Interviewer: What is the target?

Designer: A DUF3052 domain-containing protein from Mobiluncus, or possibly one domain of it. The site is largely acidic, spread over loops and helices, with a pair of exposed tyrosines.

Interviewer: The target sequence is: MTTNDSAAKAQSQHKDLNDGLGFQPGEIVQEFYYDDDVDETLRDNIETLLGTQLVDEDYRDVSDGAIIWWRAEDGEVDDLADLLVDAAGNLDNGGLIWVLVPKAGAKNTVATQFVEEAAKTAGLRVLSSSHVSAQWLGIRLQSRGSNR

The starting design, a 93-residue helical minibinder, is: SEEEEEEEEKERLVKRFKRWLERVLKELRELIREYSGEARRILEEFQREVEKTAEEYAKKLSRANKSTLKAYVKAMRSYREKLFKLKRAIEQQ

What kind of evidence do we have?

Designer: All structures and outcomes here are computed, not measured. Each trial mutates the binder and is compared with the parent, the best design so far.

Interviewer: The first trial makes Lys85Gln and Arg88Gly in helix 3. Lys85 pairs with target Glu31 and rests on Tyr34, while Arg88 pairs with target Glu40 and Asp44. What happens?

Designer: The variant is far inferior by the score and has no reliable pose. Losing both positive charges probably loosens this end of the helix.

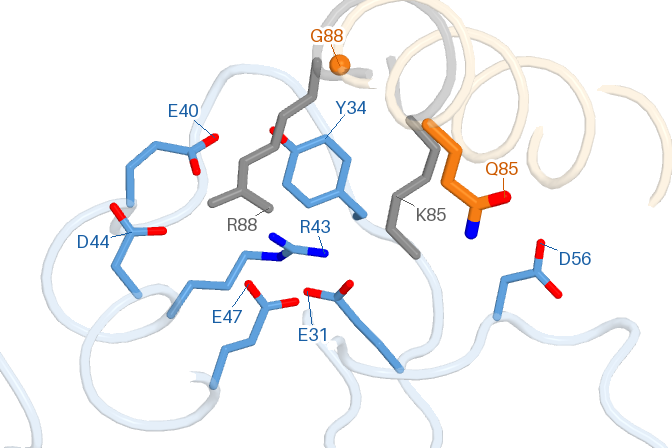
Lys85Gln and Arg88Gly overlaid on the parent's pose near target Glu31, Tyr34 and Glu40, with old side chains gray, new ones orange and target residues blue. Only one of the repeated predictions is pictured each time, with dashes for its possible hydrogen bonds; the text follows the consensus of the predictions, so the two can differ.

Interviewer: Next, Arg77Ile and Lys82Ala. Arg77 lies against target Tyr33, hydrogen-bonds to its backbone and bridges Asp35 and Asp74. Lys82 pairs with target Asp58.

Designer: They are predicted to destabilize the complex greatly, leaving its geometry uncertain. Neither replacement can form a salt bridge, a likely reason.

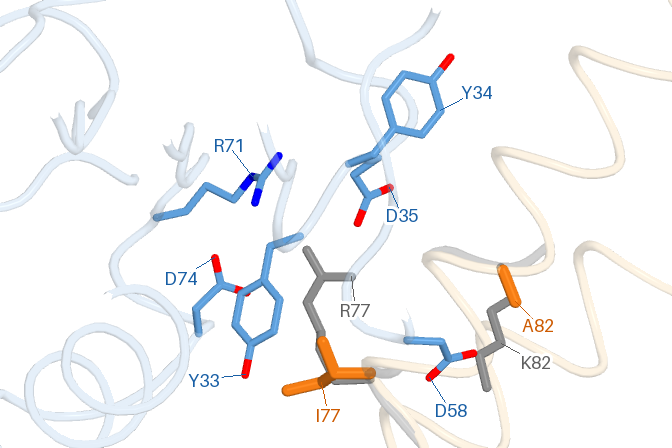
Arg77Ile and Lys82Ala overlaid on the parent's pose near target Tyr33, Asp35, Asp58 and Asp74.

Interviewer: What about Arg12Tyr, Arg23Leu and Phe84Gly? The arginines, in helix 1, pair with target Glu76 and Glu73 respectively. Phe84 covers target Tyr34 and Asp36.

Designer: Far inferior by the score, with no trustworthy placement. Two charges and a ring disappear together, and glycine may weaken the helix, so the causes cannot be separated.

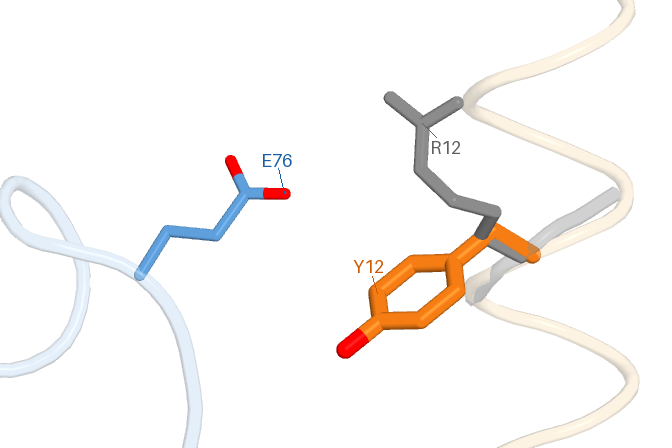
Arg12Tyr overlaid on the parent's pose near target Glu76.

Interviewer: And Arg12Trp with Glu81Phe? Arg12 pairs with target Glu76. Glu81 sits against target Tyr33 and Tyr34, bonds to the Tyr33 backbone and lies near Glu57.

Designer: A large destabilization is predicted, again without a dependable pose. Tryptophan cannot keep the salt bridge, and phenylalanine may crowd the tyrosines.

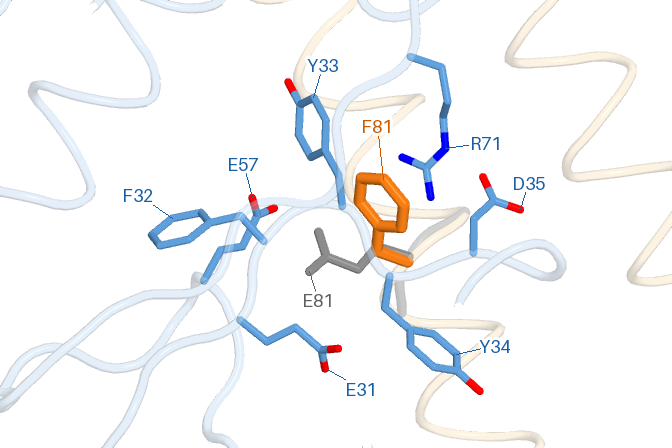
Glu81Phe overlaid on the parent's pose near target Tyr33, Tyr34 and Glu57.

Interviewer: Now Lys70Glu, Lys85Arg and Arg88Tyr. Lys70 pairs with target Asp78 and Asp79, Lys85 with Glu31, and Arg88 with Glu40 and Asp44.

Designer: By the score this is far inferior, and its docking is unresolved. Glutamate facing aspartates would be repelled, though the other mutations may contribute.

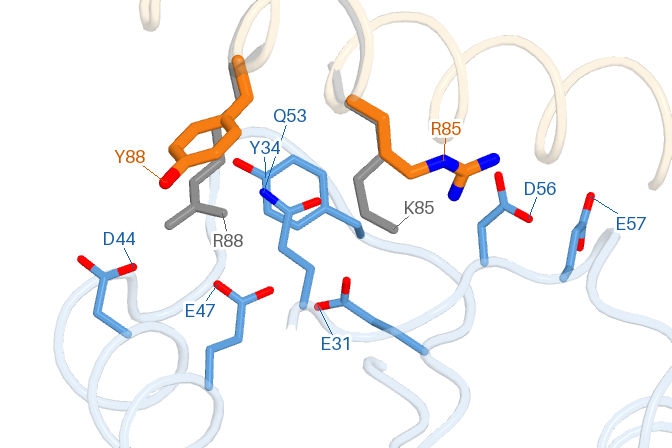
Lys85Arg and Arg88Tyr overlaid on the parent's pose near target Glu31, Tyr34 and Asp44.

Interviewer: Then Glu81Ser and Phe84Tyr. Glu81 touches both target tyrosines, close to Glu57, and Phe84 lies on target Tyr34 and Asp36.

Designer: The pair is predicted to stabilize the complex and becomes the parent. Ser81 still touches both tyrosines and hydrogen-bonds to the Tyr34 backbone, while Tyr84 also reaches target Asp35. Removing a negative charge near Glu57 plausibly helps, but neither mutation is tested alone.

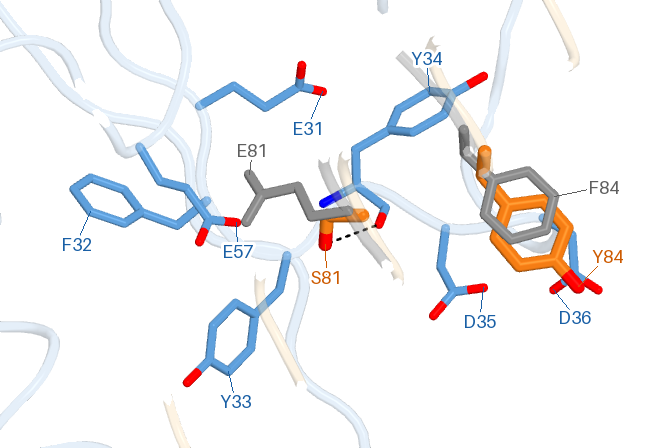
Glu81Ser and Phe84Tyr beside target Tyr33, Tyr34, Asp35, Asp36 and Glu57.

Interviewer: What of Arg16Met and Arg48Glu? Arg16 pairs with target Asp79 and bonds to the Asp74 backbone. Arg48, in helix 2, has no lasting target contact.

Designer: The result is superior by the score, so both carry forward. Met16 only grazes the target and Glu48 stays clear. Binder Arg12 now pairs with Asp79, perhaps compensating, but the contacts do not really explain the gain.

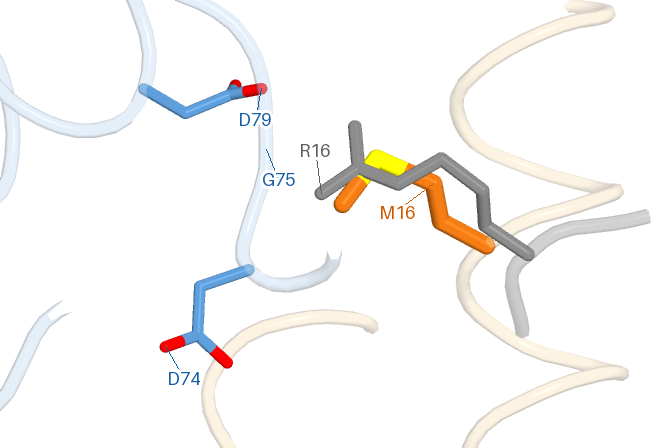
Arg16Met beside target Asp74, Gly75 and Asp79.

Interviewer: Consider Arg77Lys and Lys85Met. Arg77 bridges target Asp35 and Asp74 beside Tyr33, and Lys85 pairs with target Glu31 beside Tyr34.

Designer: They are predicted to destabilize the complex sharply. Lys77 keeps the same partners, whereas Met85 keeps Tyr34 but loses Glu31. That points toward the charge at 85, although lysine could also be a poorer fit at 77.

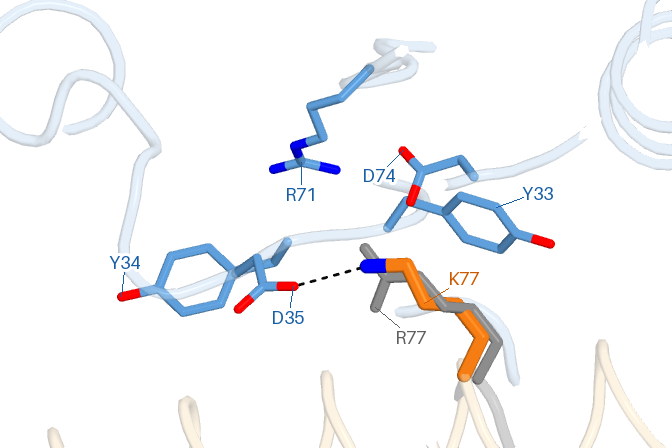
Arg77Lys beside target Tyr33, Asp35 and Asp74.

Interviewer: How about Lys82Arg, Tyr84Phe and Arg88Lys? The parent's residues meet target Asp58, the Tyr34 to Asp36 loop, and Glu40, respectively.

Designer: They are about level by the score, and the parent stays. Arg82 only brushes Asp58, Phe84 covers the same loop, and Lys88 retains Glu40. Preserving charge and ring shape seems tolerable here, and the Tyr84 hydroxyl looks dispensable.

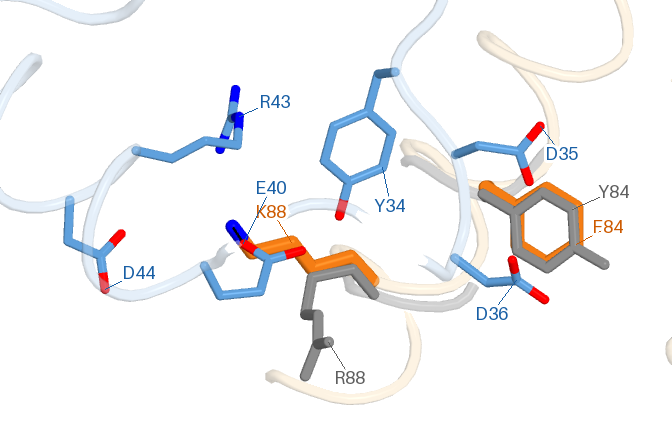
Tyr84Phe and Arg88Lys beside target Tyr34, Asp35, Asp36 and Glu40.

Interviewer: Next come Arg77Tyr, Tyr84Val and Arg88Glu. Arg77 bridges target Asp35 and Asp74, Tyr84 covers the target's Tyr34 loop, and Arg88 pairs with target Glu40.

Designer: The variant is far inferior by the score. Tyr77 hydrogen-bonds to Asp74 but forms no salt bridges, and Val84 still touches the loop. Glu88 bonds to Tyr34 yet faces the like-charged Glu40. The new hydrogen bonds probably cannot repay the lost charge pairing.

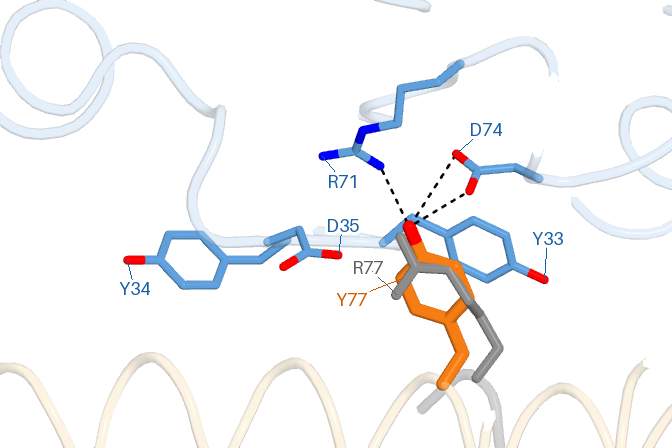
Arg77Tyr beside target Tyr33, Asp35 and Asp74.

Interviewer: And Arg19Met, Arg77His and Lys82Met? Arg19 bonds to the backbone of target Glu73, Arg77 bridges Asp35 and Asp74, and Lys82 pairs with Asp58.

Designer: The prediction is a strongly destabilized complex. Neither methionine holds a contact. His77 touches target Tyr33 and Asp74 without salt bridges, likely because it is shorter and mostly uncharged.

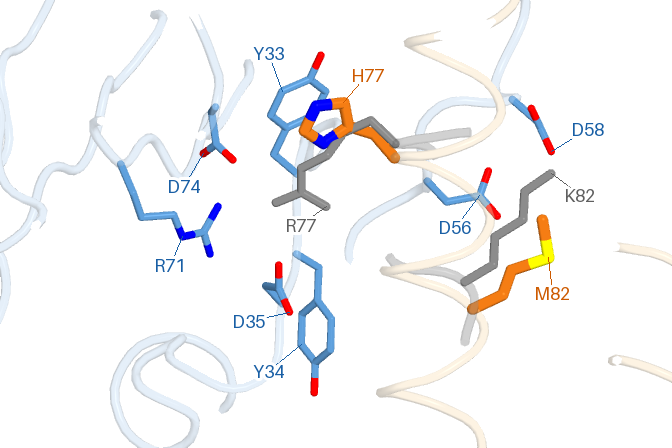
Arg77His and Lys82Met beside target Tyr33, Asp35, Asp58 and Asp74.

Interviewer: What about Ser81Ile and Lys85Arg? Ser81 hydrogen-bonds to target Glu57 and the Tyr34 backbone, and Lys85 pairs with target Glu31.

Designer: That pair is inferior by the score, by a wide margin. The pose shifts and Ile81 loses both hydrogen bonds. Arg85 keeps Glu31 and adds Glu57, but binder Arg12 and Lys70 lose salt bridges to target Asp79 and Asp82. Extra bulk may be displacing the helix.

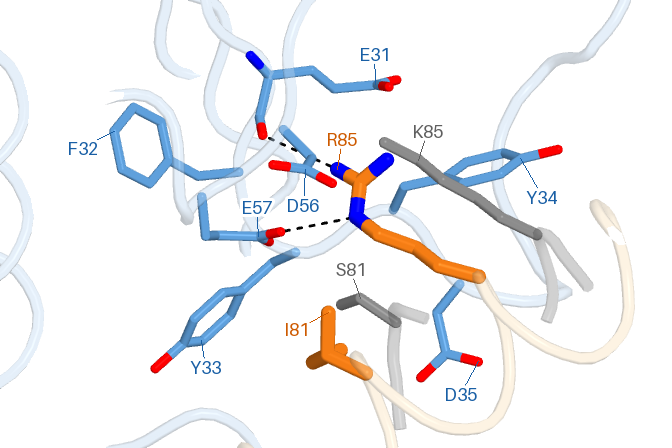
Ser81Ile and Lys85Arg beside target Glu31, Tyr33, Tyr34 and Glu57.

Interviewer: Now Arg12Glu and Tyr84Phe. Arg12 rests on target Glu76 and pairs with Asp79, while Tyr84 covers the target's Tyr34 loop.

Designer: They are predicted to destabilize the complex. Glu12 loses contact, while Phe84 keeps the loop. Since Phe84 is tolerated in an earlier trial, the charge reversal is the likelier cause.

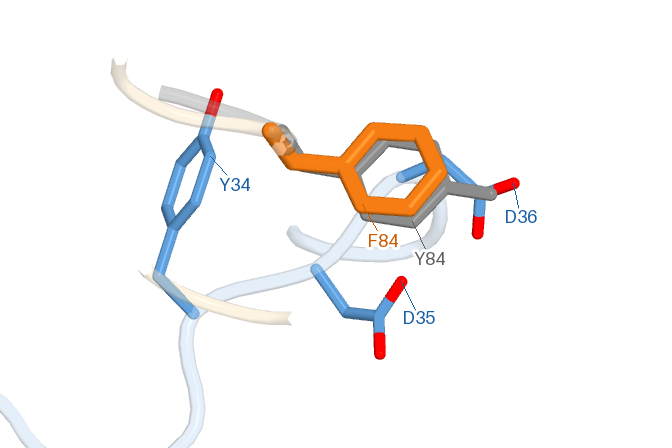
Tyr84Phe beside target Tyr34, Asp35 and Asp36.

Interviewer: Then Lys74Phe, Ala75Thr and Ser78Val. Lys74 pairs with target Asp86, Ala75 has no regular partner, and Ser78 hydrogen-bonds to target Glu57.

Designer: This set is superior by the score and becomes the parent. Phe74 nestles against target Tyr33, Glu57 and Leu83, Val78 leans on Glu57, and Thr75 stays off the interface. Burying nonpolar surface plausibly outweighs the lost polar contacts, though the credit belongs to the set.

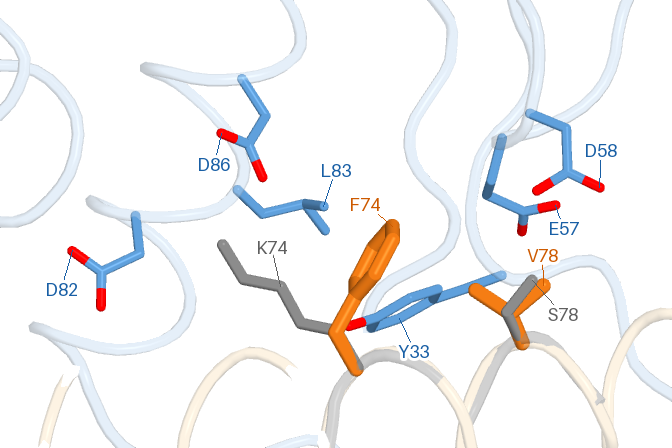
Lys74Phe and Ser78Val beside target Tyr33, Glu57, Leu83 and Asp86.

Interviewer: How do Arg12Tyr and Lys82Arg fare? Arg12 now pairs with target Glu76 and Asp79, and Lys82 with target Asp58.

Designer: They are inferior by the score. Tyr12 makes no lasting contact, and Arg82 hardly reaches Asp58. Arg82 also appears in the trial that comes out level, so losing Arg12 probably matters more.

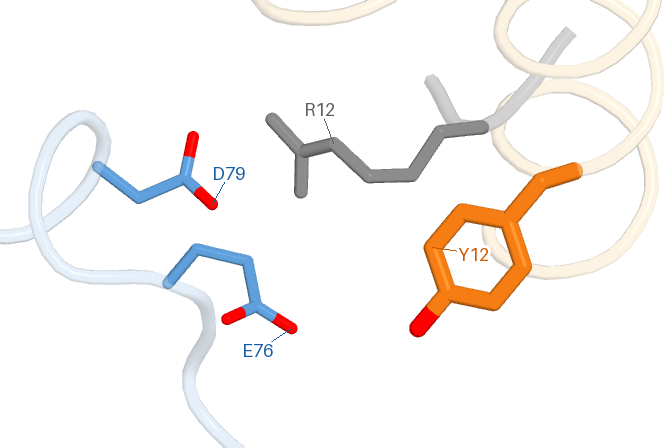
Arg12Tyr beside target Glu76 and Asp79.

Interviewer: And Arg77Leu with Lys82Ile? Arg77 lies on target Tyr33 and bridges Asp35 and Asp74, while Lys82 pairs with Asp58.

Designer: They are predicted to destabilize the complex severely. Leu77 touches target Glu57 instead, Ile82 loses contact, and binder Ser81 loses its bond to the Tyr34 backbone. These acidic spots appear to need charged partners.

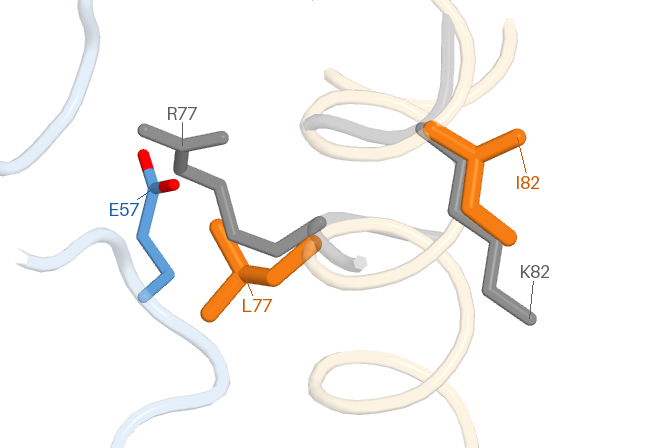
Arg77Leu and Lys82Ile with target Glu57, the old binder overlaid on the new pose.

Interviewer: Which design is best overall?

Designer: The one carrying Arg16Met, Arg48Glu, Lys74Phe, Ala75Thr, Ser78Val, Glu81Ser and Phe84Tyr. It is far superior to the start by the score, with a confidently predicted interface.

Its sequence is: SEEEEEEEEKERLVKMFKRWLERVLKELRELIREYSGEARRILEEFQEEVEKTAEEYAKKLSRANKSTLKAYVFTMRVYRSKLYKLKRAIEQQ

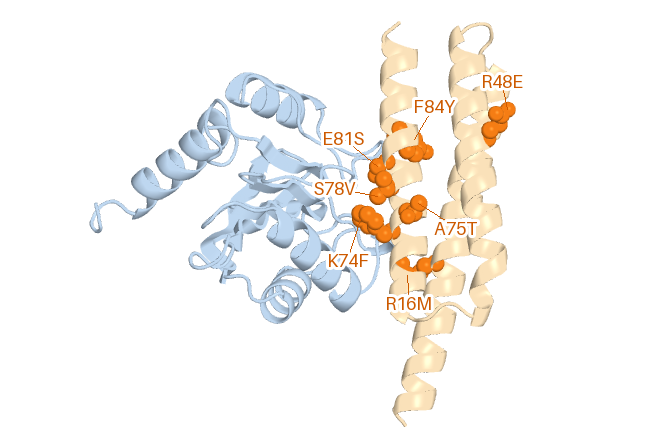
The whole final complex, target pale blue and binder pale orange, with side chains that differ from the start as orange spheres.

Interviewer: So what does this target want from a binder?

Designer: The predictions favor a helix that packs against target Tyr33 and Tyr34 and offers positive charges to the surrounding acids. On the binder, that means Arg77 for Asp35 and Asp74, Lys85 for Glu31, lysine or arginine at 88 for Glu40, and Arg12 for Glu76 and Asp79. Binder Arg23, Lys70, Arg80 and Lys82 add further salt bridges.

For packing, they favor a small polar residue at 81, an aromatic ring at 84, and Phe74 with Val78 near target Tyr33, Glu57 and Leu83. They disfavor bulk at 81, acids at 12, 70 or 88, and replacing Arg77 or Lys85. Because every trial combines mutations, each single-position preference remains an inference.